The target was a DUF2283 domain-containing protein from Archaea.

Target sequence: MPNFNFSYDKENDDLFLFKPKASSKGSIELGNIILDFNTKKEFVGMQVMDASKFLCDLVKGSASEIRNILNNLTSCKIDTKVRGNLLIIQFLLIANKKEIAPIITMPHIIESSPALAYA

Starting nanobody, numbered sequentially along the chain: EVQLVESGGGLVQPGGSLRLSCAASGFTFSDRFMSWVRQAPGKGLEWIGRISFLGHKFYNPSLKSLVTISRDNSKNTLYLQMNSLRAEDTATYYCATSRGSNRTPGDYDYWGQGTTVTVSS

Predicted starting complex, target first:
Amino acid sequence: MPNFNFSYDKENDDLFLFKPKASSKGSIELGNIILDFNTKKEFVGMQVMDASKFLCDLVKGSASEIRNILNNLTSCKIDTKVRGNLLIIQFLLIANKKEIAPIITMPHIIESSPALAYA
Amino acid sequence: EVQLVESGGGLVQPGGSLRLSCAASGFTFSDRFMSWVRQAPGKGLEWIGRISFLGHKFYNPSLKSLVTISRDNSKNTLYLQMNSLRAEDTATYYCATSRGSNRTPGDYDYWGQGTTVTVSS
């Protein structure tokens, strides 16, 4: 799984994940999540607002346990797969001895999104 | 023609507050990330923060206690509220726009001309 850089704002519970040396050329904003893509429509970054509350619905743990993991992150790996009409985003978030592996699945509408149109 | 025009700069005393505006025209404001960047005299560019289409904000951790970014899509205007200003906040402040969550100045599509803030007694 590719390595991503990370930045967690514990006061606002905002998590920013981004691929090293990559630039976002378009974004899709879905509620508390922003997904960033390059000119080839490849995933390069993600911002998660209210991150501990959002992630505790995806993995085993309380929001406070998740916040502690996010506050002590040492590694982040993210991979994406297209399976049928679905985009699957797989995360590995590691904080010392603890880890969580959330999975986000969404409709594969990203190829048709006007926000990702490349002129 | 795309234009970003900053205003509201000037002289302010230490501890004071100032609100900058960035008026946008020539593009669809509501589908762009908007960012603030500053440059102190003799220094490089420093990213302040950005605001998304839906108003979600992300700040430079070293500045987040001093600043608040907002936008009014009905007025095509971006704002920067700065509080508890210090001499080290003296800089030219720029707004910039991008289609995504960019922090690197080379990745912004358009830049304003800047407005100068001077914090001095």

Nothing here was measured in a laboratory; all structures and binding effects are computational predictions.

## Step 1: Leucine 54 to lysine

We begin in the binder's CDR2, with leucine 54 to lysine. The leucine rested against target Glu29 and hydrogen-bonded to it through its own backbone. The variant ranked higher and became the parent, the design on which further mutations were built.

Lys54 kept both contacts and added a hydrogen bond to the Glu29 backbone, while binder Arg99 settled against target Lys25. A positive side chain probably suited this acidic neighbour, although no salt bridge appeared.

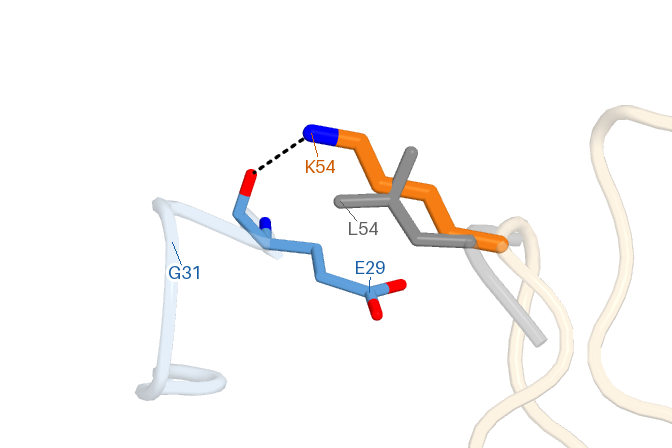
Leucine 54 to lysine, with the old side chain in gray, the new one in orange, and target Glu29 and Gly31 in blue. In every panel, a dashed line is a polar contact in that particular model; a bond that most other predictions lack is treated as absent in the text.

## Step 2: Lysine 57 to threonine

Further along CDR2 came lysine 57 to threonine, replacing a residue that only grazed target Asp14. Predicted binding was stronger, and the mutation was carried forward.

The Thr57 backbone hydrogen-bonded to target Gln47, and binder Phe58 traded target Ile34 and Met49 for Ser7 and Phe16. Threonine favors an extended backbone, which may have helped align this stretch.

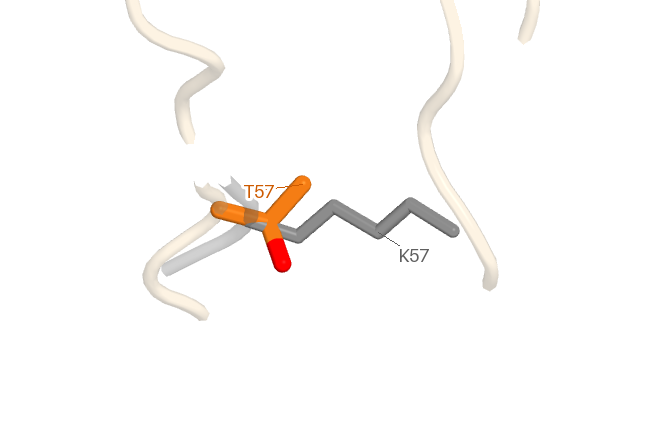
Lysine 57 to threonine, with no target residue near enough to be drawn.

## Step 3: Arginine 99 to serine

Now to CDR3, and arginine 99 to serine. The arginine lay against target Lys25 and shared a backbone-to-backbone hydrogen bond with Ser27. This variant ranked far lower than the parent.

Both contacts gave way to a hydrogen bond with the Lys25 backbone, and binder Lys54 lost its bond to the target's Glu29 backbone. Serine was probably too short to replace arginine's packing.

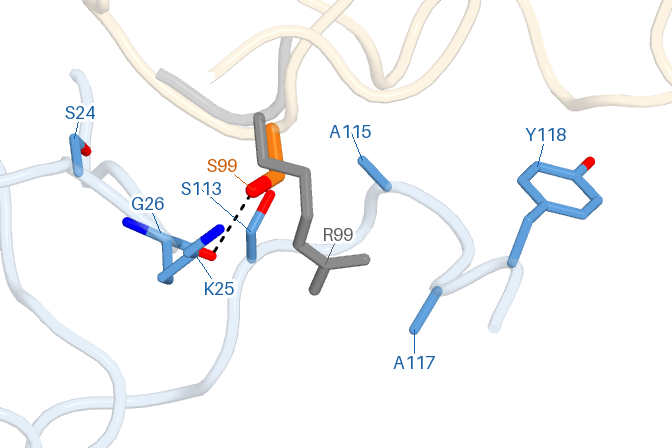
Arginine 99 to serine, near target residues including Lys25, Gly26 and Ala117.

## Step 4: Arginine 99 to isoleucine

Arginine 99 to isoleucine put a branched hydrocarbon in place of the same partner of target Lys25 and Ser27. It was predicted to be strongly deleterious.

The complex could not be modelled reliably. Taken with serine, this suggested that arginine's reach, its charge or both mattered.

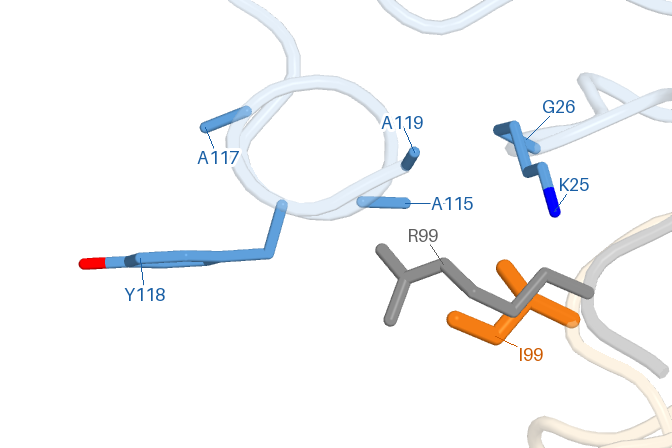
Arginine 99 to isoleucine, near target residues including Lys25, Ala117 and Tyr118.

## Step 5: Lysine 54 to tyrosine

Back in CDR2, lysine 54 to tyrosine replaced the residue that packed against target Glu29 and hydrogen-bonded with it. Predicted binding was much weaker than the parent's.

No dependable binding geometry emerged. A rigid, uncharged ring may have been a poor substitute for a flexible cation beside glutamate.

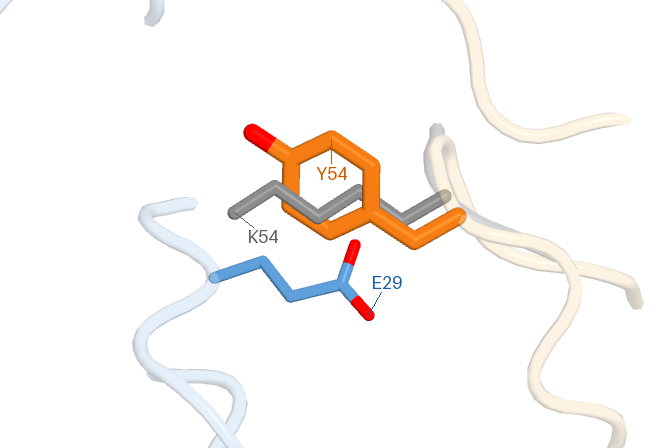
Lysine 54 to tyrosine, beside target Glu29.

## Step 6: Phenylalanine 58 to histidine

Next came phenylalanine 58 to histidine. The parent's CDR2 ring lay across target strand residues Ser7, Asp14, Phe16 and Gln47. The variant ranked far lower.

Its placement on the target was too uncertain to read contacts from. Histidine is aromatic but smaller and more polar, so a ring alone was apparently not enough.

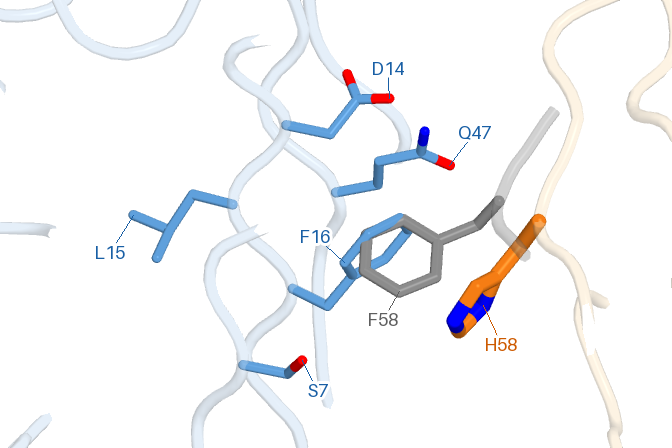
Phenylalanine 58 to histidine, with target Ser7, Asp14, Leu15, Phe16 and Gln47.

## Step 7: Threonine 57 to aspartate

Threonine 57 to aspartate changed the residue whose backbone bonded to target Gln47. Relative to the parent, it was predicted to be deleterious.

Asp57 lost that bond and only brushed target Asp14 and Gln47. Lysine had lacked the bond too, so backbone preference seemed a better explanation than charge repulsion alone.

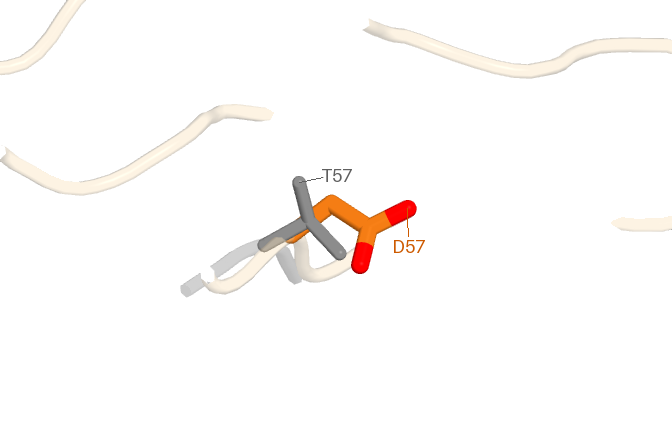
Threonine 57 to aspartate, with no target residue close enough to show.

## Step 8: Phenylalanine 58 to alanine

Phenylalanine 58 to alanine put a methyl group where the ring had met target Ser7, Asp14, Phe16 and Gln47. Predicted binding was weaker.

Ala58 kept only a faint contact with Gln47. Binder Arg50 and Ser101 also came away from target Phe16, and binder Arg99 from target Lys25, suggesting that the ring helped seat the wider interface.

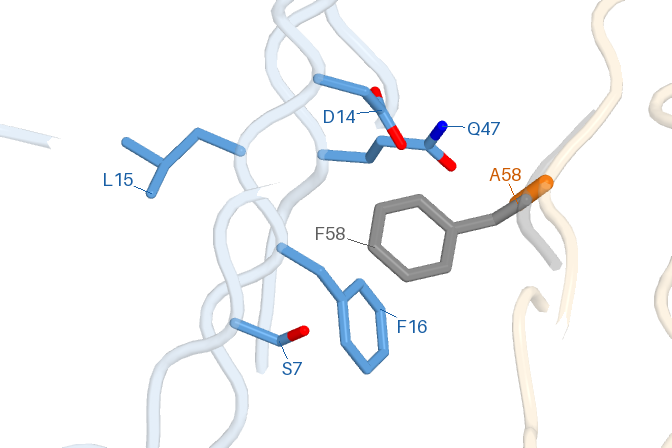
Phenylalanine 58 to alanine, with target Ser7, Asp14, Leu15, Phe16 and Gln47.

## Step 9: Phenylalanine 58 to glycine

Phenylalanine 58 to glycine left no side chain over that same patch around target Phe16. It ranked far lower than the parent.

Gly58 scarcely reached target Gln47, and binder Arg50 again lost its contact with Phe16. The contacts did not explain why glycine fared worse than alanine; added backbone flexibility might.

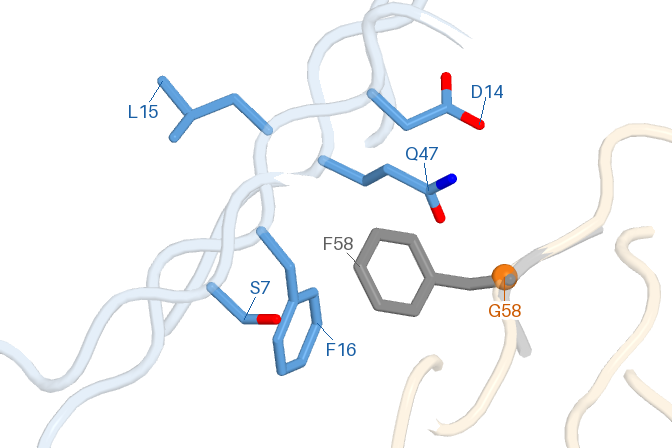
Phenylalanine 58 to glycine, with target Ser7, Asp14, Leu15, Phe16 and Gln47.

## Step 10: Lysine 54 to asparagine

With lysine 54 to asparagine, a neutral amide replaced the charged partner of target Glu29. The variant ranked lower.

Asn54 still leaned on Glu29, but the hydrogen bonds were gone. Since leucine, tyrosine and asparagine all trailed lysine, a long, positive side chain was the likely preference.

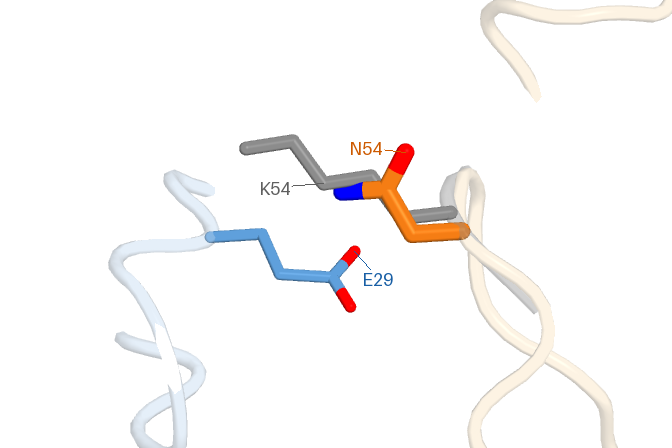
Lysine 54 to asparagine, beside target Glu29.

## Step 11: Asparagine 102 to serine

In CDR3, asparagine 102 to serine changed a residue that sat against target Ser24 and hydrogen-bonded to its backbone. The mutation was predicted to be strongly deleterious.

There was no trustworthy model of the complex to inspect. Serine can also hydrogen-bond, but perhaps it could not reach as far as the amide.

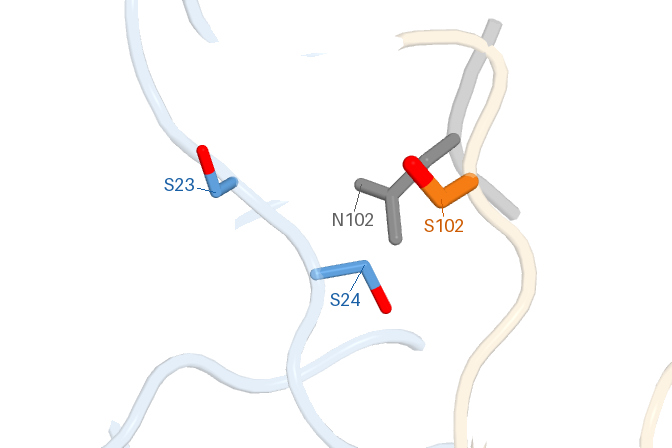
Asparagine 102 to serine, beside target Ser23 and Ser24.

## Step 12: Phenylalanine 53 to proline

Consider phenylalanine 53 to proline, in CDR2. The phenylalanine contacted target Ser27, and its backbone hydrogen-bonded to Glu29. Predicted binding was stronger, and this became the parent.

Pro53 gave up both interactions and only grazed Glu29, while binder Phe58 gained contact with target Leu15. Those changes hardly explained the result. Proline restricts the backbone and may have held the loop in a favorable shape.

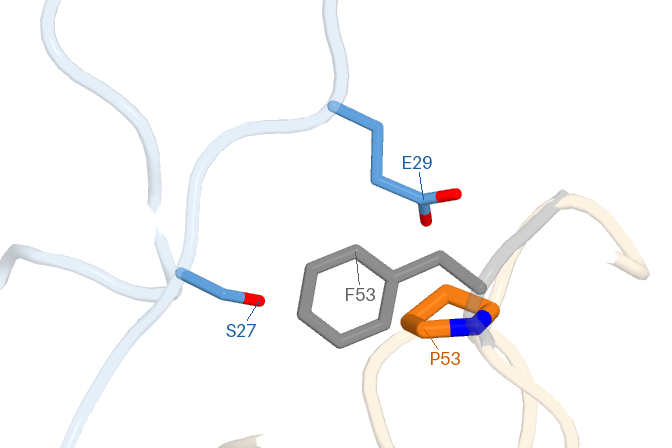
Phenylalanine 53 to proline, near target Ser27 and Glu29.

## Step 13: Phenylalanine 58 to methionine

Phenylalanine 58 to methionine replaced a ring that now covered target Ser7, Asp14, Leu15, Phe16 and Gln47. It ranked far lower than the new parent.

Met58 retained only Phe16. Binder Ser101 gained a backbone hydrogen bond to target Ser27, but binder Arg50, Arg99 and Ser101 lost the same packing as with alanine. A flexible hydrophobic chain apparently could not stand in for a flat face.

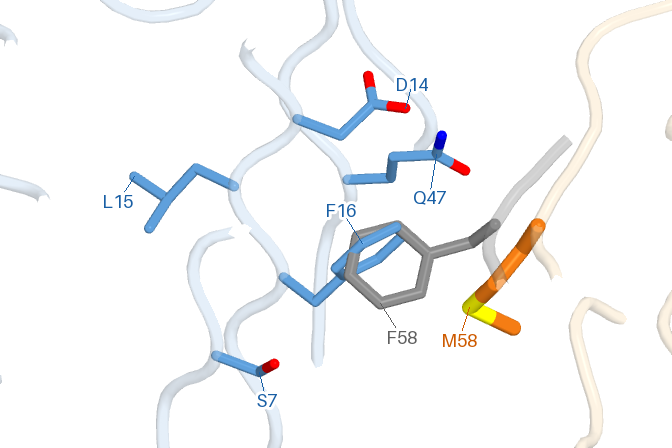
Phenylalanine 58 to methionine, with target Ser7, Asp14, Leu15, Phe16 and Gln47.

## Step 14: Phenylalanine 33 to tryptophan

Over in CDR1, phenylalanine 33 to tryptophan enlarged a ring that rested on target Ser27. Predicted binding was weaker.

Trp33 kept that contact, added a hydrogen bond to Ser27 and reached target Ile34. However, binder Thr57 lost its bond to target Gln47, and binder Phe58 shifted from target Ser7 and Leu15 to Ile34 and Met49. The local gain seemed to come at CDR2's expense.

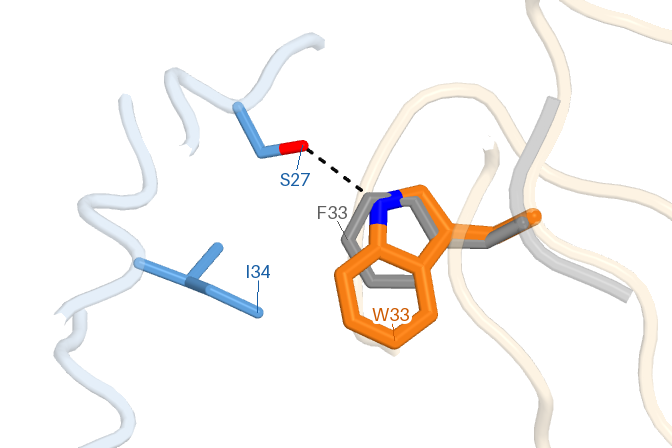
Phenylalanine 33 to tryptophan, beside target Ser27 and Ile34.

## Step 15: Arginine 103 to threonine

Arginine 103 to threonine shortened a CDR3 side chain that lay on target Phe16. It was predicted to be roughly neutral, and the parent was kept.

Thr103 hardly met Phe16, and binder Phe58 lost target Leu15, while binder Asn102 gained a hydrogen bond to target Ser23. Perhaps the arginine contributed little, or the new bond compensated.

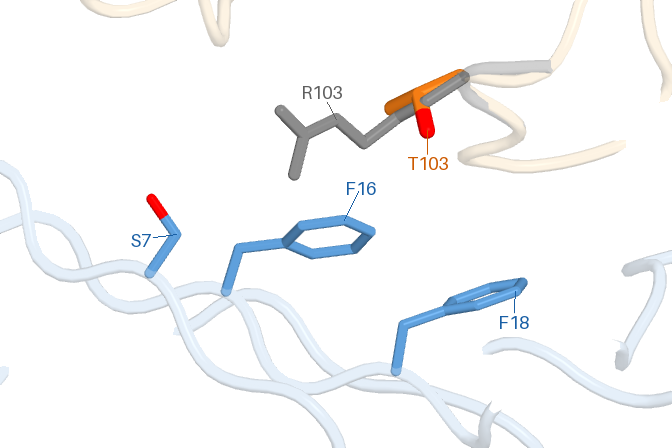
Arginine 103 to threonine, near target Ser7, Phe16 and Phe18.

## Step 16: Phenylalanine 33 to valine

Phenylalanine 33 to valine swapped the ring on target Ser27 for a small, branched group. This variant ranked far lower.

The binder could not be placed with confidence. Given the tryptophan result, the site probably favored something of phenylalanine's size and shape.

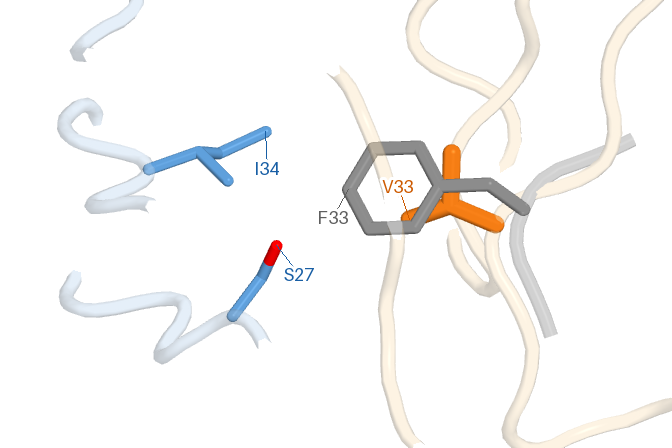
Phenylalanine 33 to valine, beside target Ser27 and Ile34.

## Step 17: Phenylalanine 58 to isoleucine

Phenylalanine 58 to isoleucine set a branched hydrophobic group where the ring had spanned target Ser7, Asp14, Leu15, Phe16 and Gln47. Predicted binding was much weaker.

Ile58 reached only Phe16 and Gln47, while binder Arg50 lost target Phe16 and binder Arg99 lost target Lys25. Again, hydrophobicity without the ring's shape appeared insufficient.

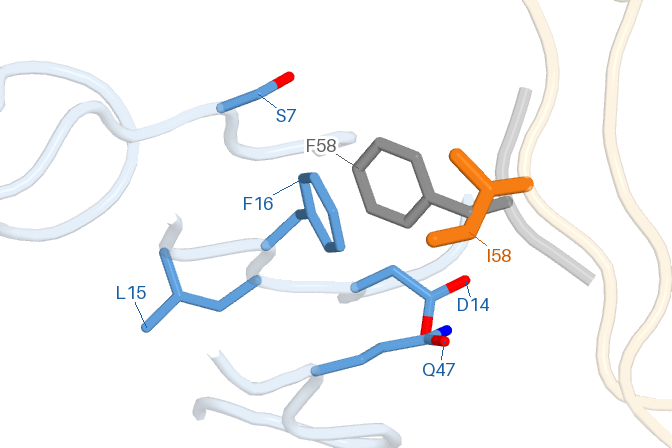
Phenylalanine 58 to isoleucine, with target Ser7, Asp14, Leu15, Phe16 and Gln47.

## What the predictions favored

The best design came from step 12 and combined leucine 54 to lysine, lysine 57 to threonine and phenylalanine 53 to proline. It ranked far higher than the start, with moderate confidence in its predicted interface.

Final sequence: EVQLVESGGGLVQPGGSLRLSCAASGFTFSDRFMSWVRQAPGKGLEWIGRISPKGHTFYNPSLKSLVTISRDNSKNTLYLQMNSLRAEDTATYYCATSRGSNRTPGDYDYWGQGTTVTVSS

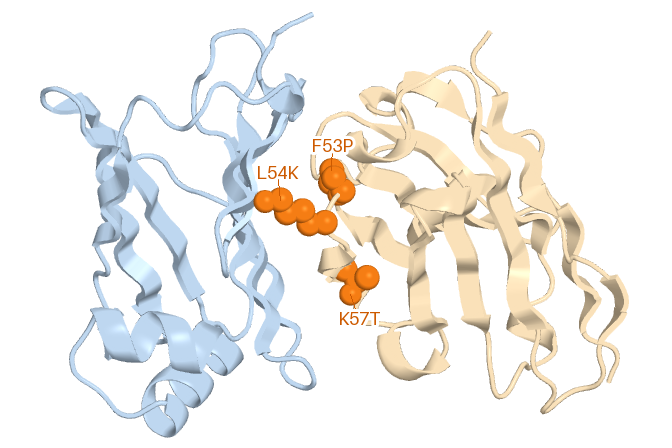
The final complex, with the target in pale blue, the binder in pale orange and the side chains that differ from the start as orange spheres.

So what did this target want? In the binder's CDR2, the predictions favored proline at 53, a long cation at 54 beside target Glu29, and threonine at 57 with its backbone bonded to target Gln47. At 58 they favored phenylalanine's flat, nonpolar face over the patch around target Phe16.

Elsewhere, they favored the mid-sized ring of binder Phe33 on target Ser27, the long side chain of binder Arg99 against target Lys25, and the amide of binder Asn102 at target Ser24. Binder Arg103 tolerated threonine. Binder Arg50, Ser52, His56, Lys64, Ser101 and Asp107 also made contacts but were never varied.

The predictions argued against shortening 99 or 102, resizing the ring at 33, replacing the ring at 58, removing the charge at 54 or placing one at 57. They also favored judging the whole interface, since extra contacts at one residue could come with losses at others.